Client: What surface does this minibinder cover on the bacterial ATP synthase epsilon chain?
Target: MNLKIFLPSQVLMEEKVSKIVAEGAEGSFGLLPGHIDFTTALVPGLLAIFSTKGQKELLAIDEGVLVKRGPDVWISTRNAVRNTDLGRAKHLVEEQFKTLDEREKMARSATAKLEADIIRRFMELKKNV
Starting binder: GITYEDVEEVLKELPYEKDPEEAIEAIMRATALALSNLSREQIKKIAVFVAKFIELEEEKEKQ

The predicted pose of the binder on its target:
């Protein structure tokens, strides 16, 4: 699988991987090259990636979207930290990423028109391309 | 923060006469810009719309 991870300001990584374990909105999931195509939301949590040589890297990853299409996996996230250990990753997720629950409460008060606008804009971008 | 208009501006600067993989990549980069201003519920809705966008690109490949 070809993995790319995008942050708002940069491409964090581009690598060939044999397996991904991530935290989705519906729970933890594993992703292998033969997995069916799908798209899901990610929640703050750990991301484990396994190289084609069997080496494992652990990342802390914030909320985002994951897309698998054929051999390709794209992740867009608000923040991520590469090459971390379990203790640091758990601390970062709990102390920084999950505090966004309070931001979600604030954002909900502004939100129904913005959601419709986002939906419309993605559909318009598809048509204009 | 990053607004929906900021996302649209980035996408206008990208050429969309590329293959489906490049179109998906452009959308994923735009999605990353949008995430900083969105709630968890809005992010779930974006995932649905990204899935729809990809489905439409696959139908174009079959033509």
């Amino acid at each position: 699988m070809n993995l790319k991870i995008f942050l708002p300001s940069q491409v964090l990584m581009e690598e060939k991987v044999s397996k991904i374990v991530a935290e989705g909105a519906e729970g933890s999931f594993g992703l292998l090259p033969g997995h069916i195509d799908f798209t899901t939301a990610l929640v703050p949590g750990l991301l484990a990636i396994f190289s084609t040589k069997g080496q494992k890297e652990l990342l802390a990853i914030d909320e985002g979207v994951l897309v698998k299409r054929g051999p390709d996996v794209w992740i867009s996230t608000r923040n991520a930290v590469r090459n971390t250990d379990l203790g640091r990753a758990k601390h970062l997720v709990e102390e920084q990423f999950k505090t966004l629950d309070e931001r979600e409460k604030m954002a909900r008060s502004a939100t129904a028109k913005l959601e419709a606008d986002i939906i419309r804009r993605f559909m318009e971008l598809k048509k204009n391309v | 923060g990053i607004t929906y208009e900021d996302v649209e501006e980035v996408l206008k600067e990208l050429p969309y006469e590329k293959d489906p993989e490049e179109a998906i990549e452009a959308i994923m980069r735009a999605t990353a810009l949008a995430l900083s201003n969105l709630s968890r519920e809005q992010i779930k809705k974006i995932a649905v719309f990204v899935a729809k966008f990809i489905e439409l690109e696959e139908e174009k490949e079959k033509q």

Consultant: Its second and third helices cover the target's strands around F6, V65, V67, W74 and S76, a largely nonpolar patch bordered by charges. Its first and third helices also meet the target's helical region, around E115 to K126. Every structure and binding effect here is a prediction, however plausible, and none is measured. Each candidate is compared with the template, the best design so far.

Client: Binder L35, in helix 2, rests on target G64, S76, T77 and R78. True or false: L35M costs some binding.

Consultant: False; it is predicted to gain binding and becomes the template. M35 keeps those neighbors and adds a backbone hydrogen bond with target R78 as the pose shifts. Flexible, unbranched methionine may fit this polar edge more easily.

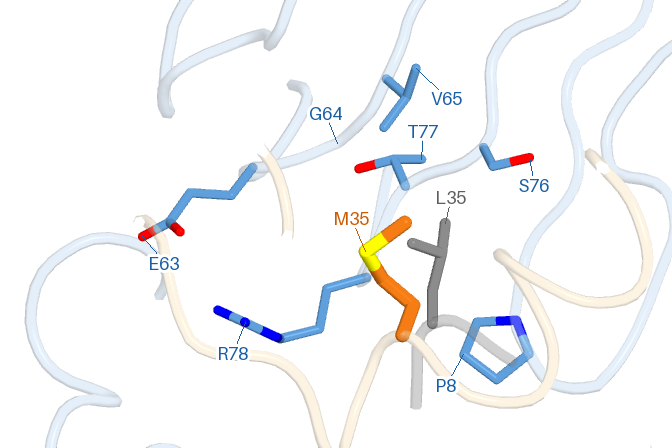
L35M near target G64, S76, T77 and R78, with the old side chain gray, the new one orange and target residues blue. Dashes in these pictures mark polar contacts in a single prediction; the text counts only contacts that most of the models share.

Client: Next come L14G, M28F, L38M and A47G together. Binder M28, in helix 2, touches target F6, V65, V67 and W74 through S76. Loop residue L38 has a backbone hydrogen bond with target R78, while L14 and A47 make only glancing contact. Should I order this over the template?

Consultant: No, predicted binding drops. The pose shifts, F28 loses target V65 and I75, and M38 has no stable contact. The glycines offer little packing and may loosen the binder, but no single mutation can be blamed.

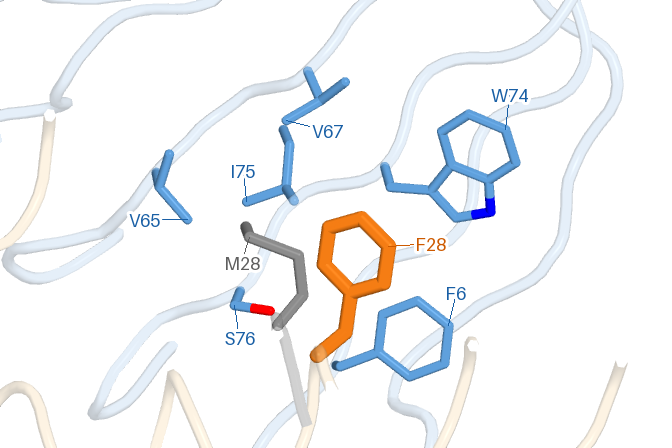
M28F among target F6, V65, V67, W74, I75 and S76.

Client: Binder A32, in helix 2, meets target F6, L7 and S76; I46, in helix 3, has no lasting contact. Does A32L with I46M lose affinity?

Consultant: Yes, predicted affinity is lost. L32 adds target P8 and T77, and M46 reaches target I118, but binder T31 leaves target S76 and M35 loses its hydrogen bond. The added bulk may displace neighboring contacts.

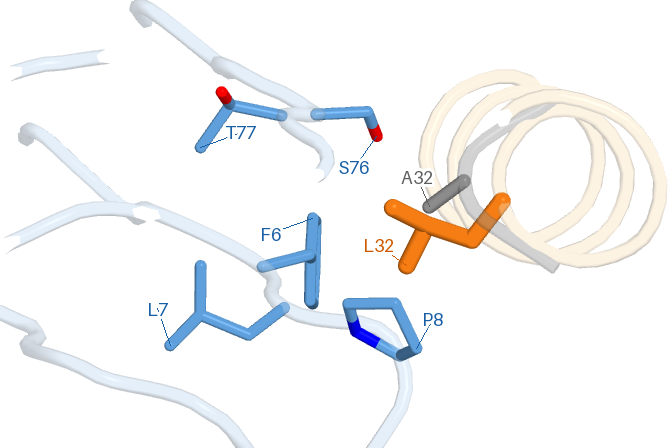
A32L beside target F6, L7, P8, S76 and T77.

Client: Binder N37, in helix 2, grazes target A107, and Q42, in helix 3, lies against target T111. Assess whether N37T with Q42R gains or loses affinity.

Consultant: It is predicted to lose a great deal. R42 forms a salt bridge with target E115, and T37 brushes target T111 and L114. Meanwhile binder V50 and I54 lose their packing on target V67 and R69. Helix 3 may sit differently, though these contacts hardly explain so large a loss.

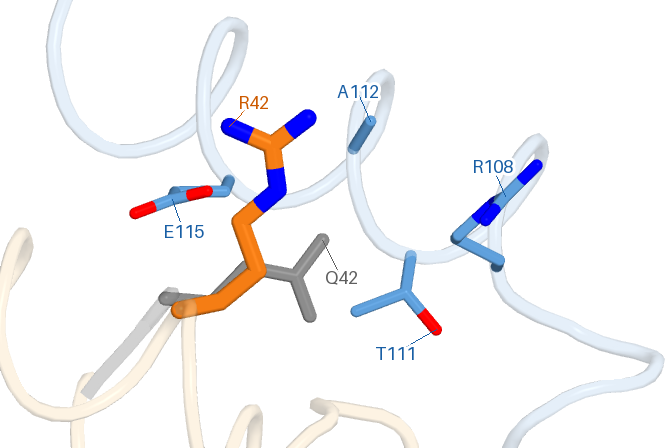
Q42R near target R108, T111, A112 and E115.

Client: Consider K12Y, M28L, N37V and F49M. Binder K12, in helix 1, touches target R121, and F49, in helix 3, touches target I118, I119 and F122. M28 sits on the central strands, and N37 grazes target A107. Is binding worse or better?

Consultant: Worse, by prediction. The pose shifts, L28 gives up packing on target V65, I75 and S76, and M49 keeps only I119. Y12 and V37 make faint contact. Thinner nonpolar packing is a plausible cause, shared among the mutations.

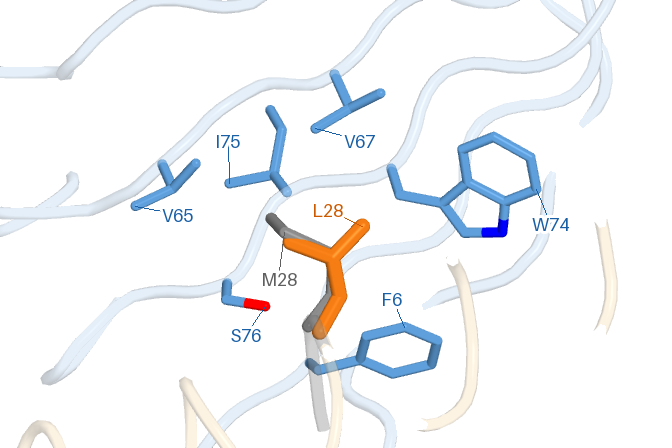
M28L among target F6, V65, V67, W74, I75 and S76.

Client: Binder I24, in helix 2, leans on target R69 and W74. Does binding survive I24L intact?

Consultant: Yes, predicted binding is about the same, so the template stays. L24 touches both residues, suggesting either isomer can cover the tryptophan ring and the arginine's stem. Binder M35 loses its hydrogen bond here too, so that bond seems dispensable.

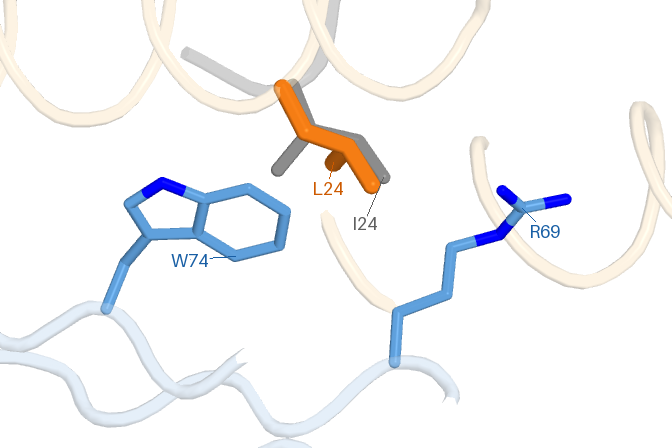
I24L beside target R69 and W74.

Client: Binder F49 lies against target I118, I119 and F122. True or false: F49Y costs some binding.

Consultant: False; predicted binding is retained, and the template is unchanged. Y49 has no persistent target contact, perhaps because its hydroxyl prefers water. That suggests the phenylalanine's packing contributes little.

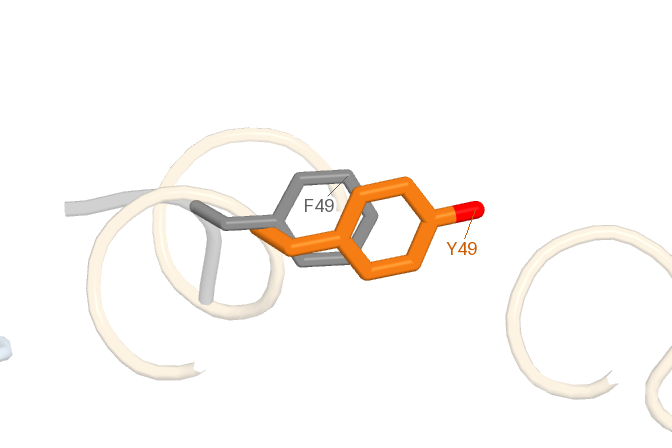
F49Y, with no target residue close enough to be drawn.

Client: Binder S39, in the loop before helix 3, just brushes target E104. I'm deciding whether to order S39E. Does it bind better or worse?

Consultant: Worse; modelled binding drops. E39 forms a salt bridge with target R108 but also lies against the like-charged E104. Binder V50, I54 and M35 lose contacts with target V67, R69 and R78. Repulsion or disturbed packing may outweigh the new charge pair.

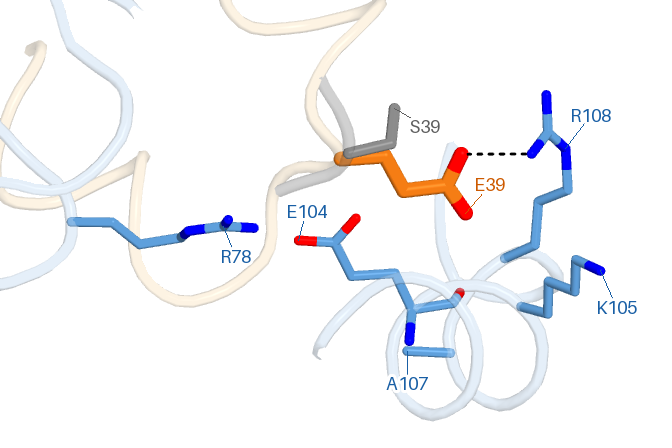
S39E near target R78, E104 and R108.

Client: Binder L56, late in helix 3, only skims target K126. Does L56M lose affinity?

Consultant: No, computed affinity is preserved, and the template stands. M56 makes no stable contact, so this peripheral position probably has little to lose.

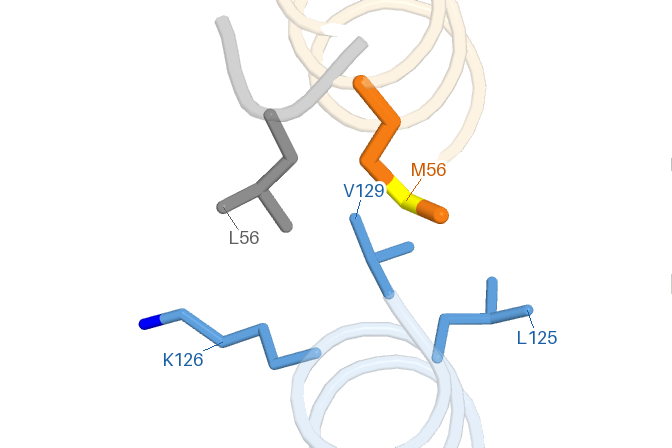
L56M near target L125, K126 and V129.

Client: Now E9N, L11I, S36N and A51G. In binder helix 1, E9 has no regular partner and L11 touches target I118. Binder S36 grazes target P8 and R78, and A51 grazes target T39. Is this likely to gain or lose affinity?

Consultant: It is predicted to gain, and all four mutations enter the template. The pose shifts and N36 additionally brushes target R103, but N9 and I11 have no stable contact, and G51 still only grazes target T39. The contacts don't explain the gain.

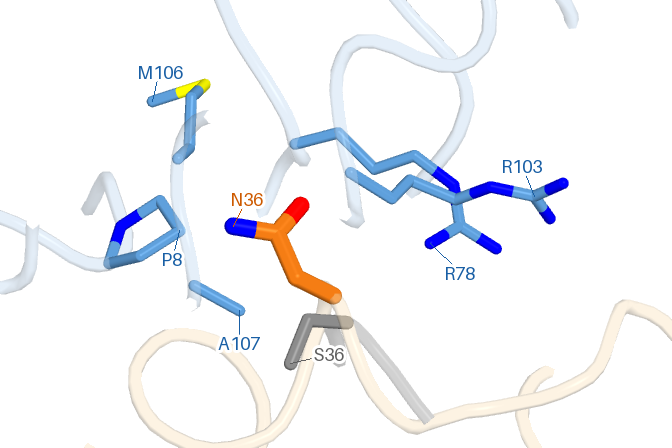
S36N near target P8, R78 and R103.

Client: Binder K44, in helix 3, makes slight contact with target A41. Is binding worse or better with K44R?

Consultant: Neither; it is essentially unchanged in the prediction, so K44 stays. R44 has the same charge and the same faint contact, which probably explains the tie.

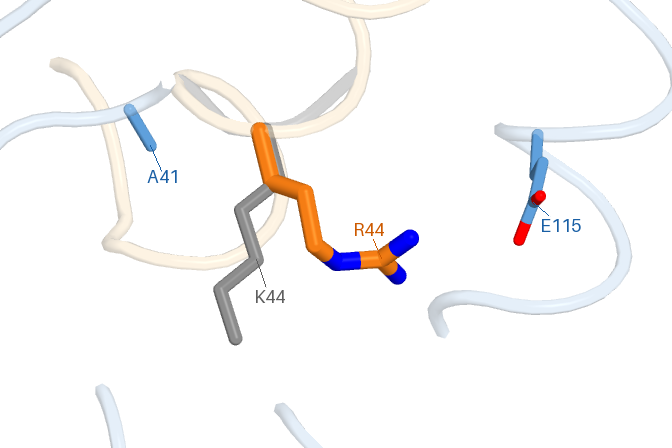
K44R near target A41 and E115.

Client: Binder E8, in helix 1, has no stable contact in this template, and T31, in helix 2, rests on target S76. Does binding survive E8L with T31I?

Consultant: Yes, and predicted binding improves, so both carry forward. L8 settles on target L114 and I118, I31 keeps target S76, and binder Y4 gains a hydrogen bond to target E115. Leucine likely suits that nonpolar helical face better than glutamate, though I31 may contribute too.

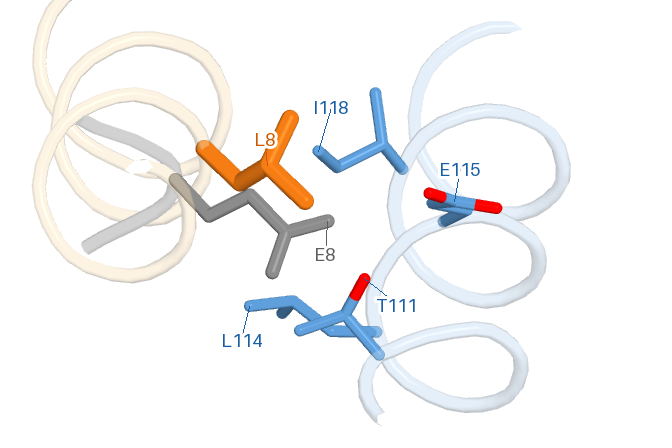
E8L beside target T111, L114, E115 and I118.

Client: Binder I54, in helix 3, sits against target V67. True or false: I54V costs some binding.

Consultant: False; predicted binding holds, and the template keeps I54. The shorter valine only skims target D37, T39 and V67, so close packing here appears optional.

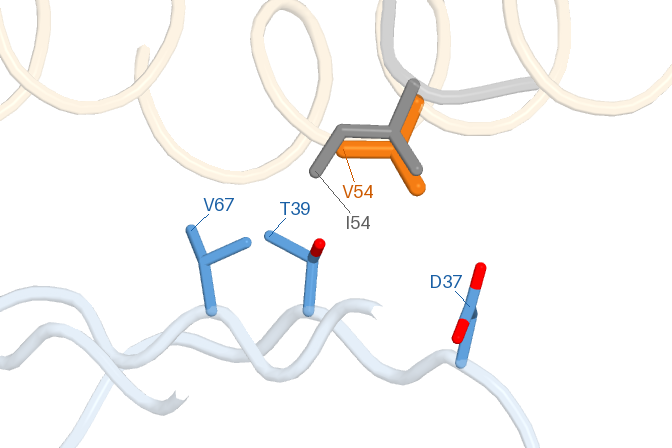
I54V near target D37, T39 and V67.

Client: Binder A32 now touches target F6 and L7. Before I order A32G, does it bind better or worse?

Consultant: Neither; the prediction is about level, so A32 remains. G32 makes only light contact with target F6, L7, P8 and S76. The methyl group apparently adds little.

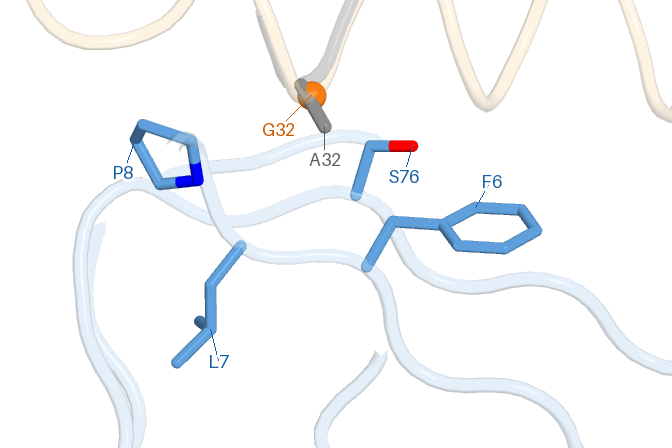
A32G beside target F6, L7, P8 and S76.

Client: Binder E58, in helix 3, presses against the like-charged target D37. Does E58D lose affinity?

Consultant: No, it gains predicted affinity and becomes the template. D58 is still near target D37 but no longer packs against it, and forms a salt bridge with target R69. Binder E21 and Y16 also bond to that arginine, while E61 lets go. The shorter acid probably balances attraction and repulsion better.

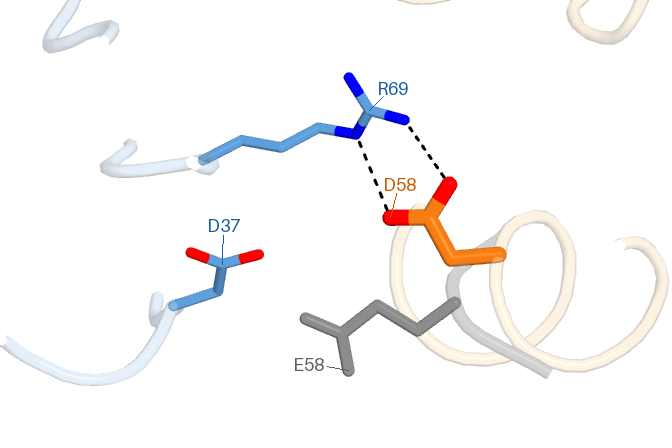
E58D between target D37 and R69.

Client: Take M28F, E41K, I54L and E57D. Binder M28 still covers the central strands. In helix 3, E41 has no firm partner, I54 touches target V67, and E57 touches target L125. Assess whether affinity rises or falls.

Consultant: It is predicted to fall. F28 keeps methionine's contacts and adds target L66, K41 makes a backbone hydrogen bond with target E104, L54 spreads onto target D37, F38 and R69, and D57 pairs with R69. However, binder Y16, I24 and A47 lose contacts with target R69, V67 and T40. Crowding is possible, but the cause remains unresolved.

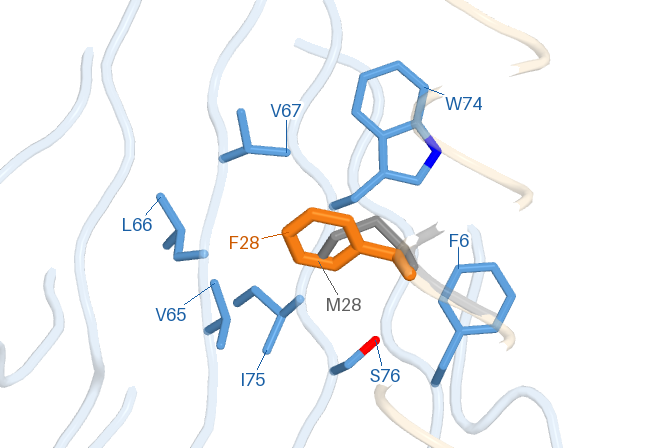
M28F among target F6, V65, L66, V67, W74 and S76.

Client: Which design comes out best?

Consultant: The one carrying E8L, E9N, L11I, T31I, L35M, S36N, A51G and E58D. It is predicted to bind far better than the start, with a confidently modelled interface.
Final binder: GITYEDVLNVIKELPYEKDPEEAIEAIMRAIALAMNNLSREQIKKIAVFVGKFIELEDEKEKQ

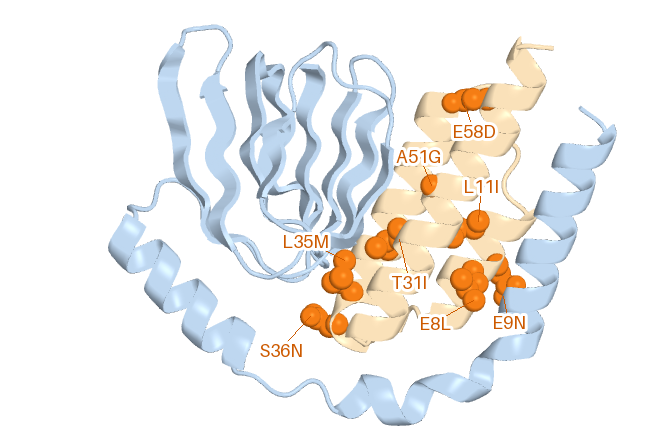
The final complex, with the target pale blue, the binder pale orange and side chains that differ from the start as orange spheres.

Client: What does this target want from a binder?

Consultant: The predictions favor a nonpolar helix 2 face on the target's strands: methionine at binder 28 over target F6, V65, V67 and W74, methionine at 35 beside target R78, isoleucine or leucine at 24, and alanine or glycine at 32. Every candidate replacing M28 fares worse, although always alongside other mutations.

They also favor leucine at binder 8 against target L114 and I118, supported only in combination with I31. At the rim, binder E25 and R40 pair with target K4 and E63, and aspartate suits binder 58, joining E21 at target R69. Binder 44, 49, 54 and 56 tolerate conservative swaps.

The predictions argue against glutamate at binder 39, and against the pairs A32L with I46M and especially N37T with Q42R. Extra bulk or a new salt bridge is no sure gain when existing contacts on the strands give way.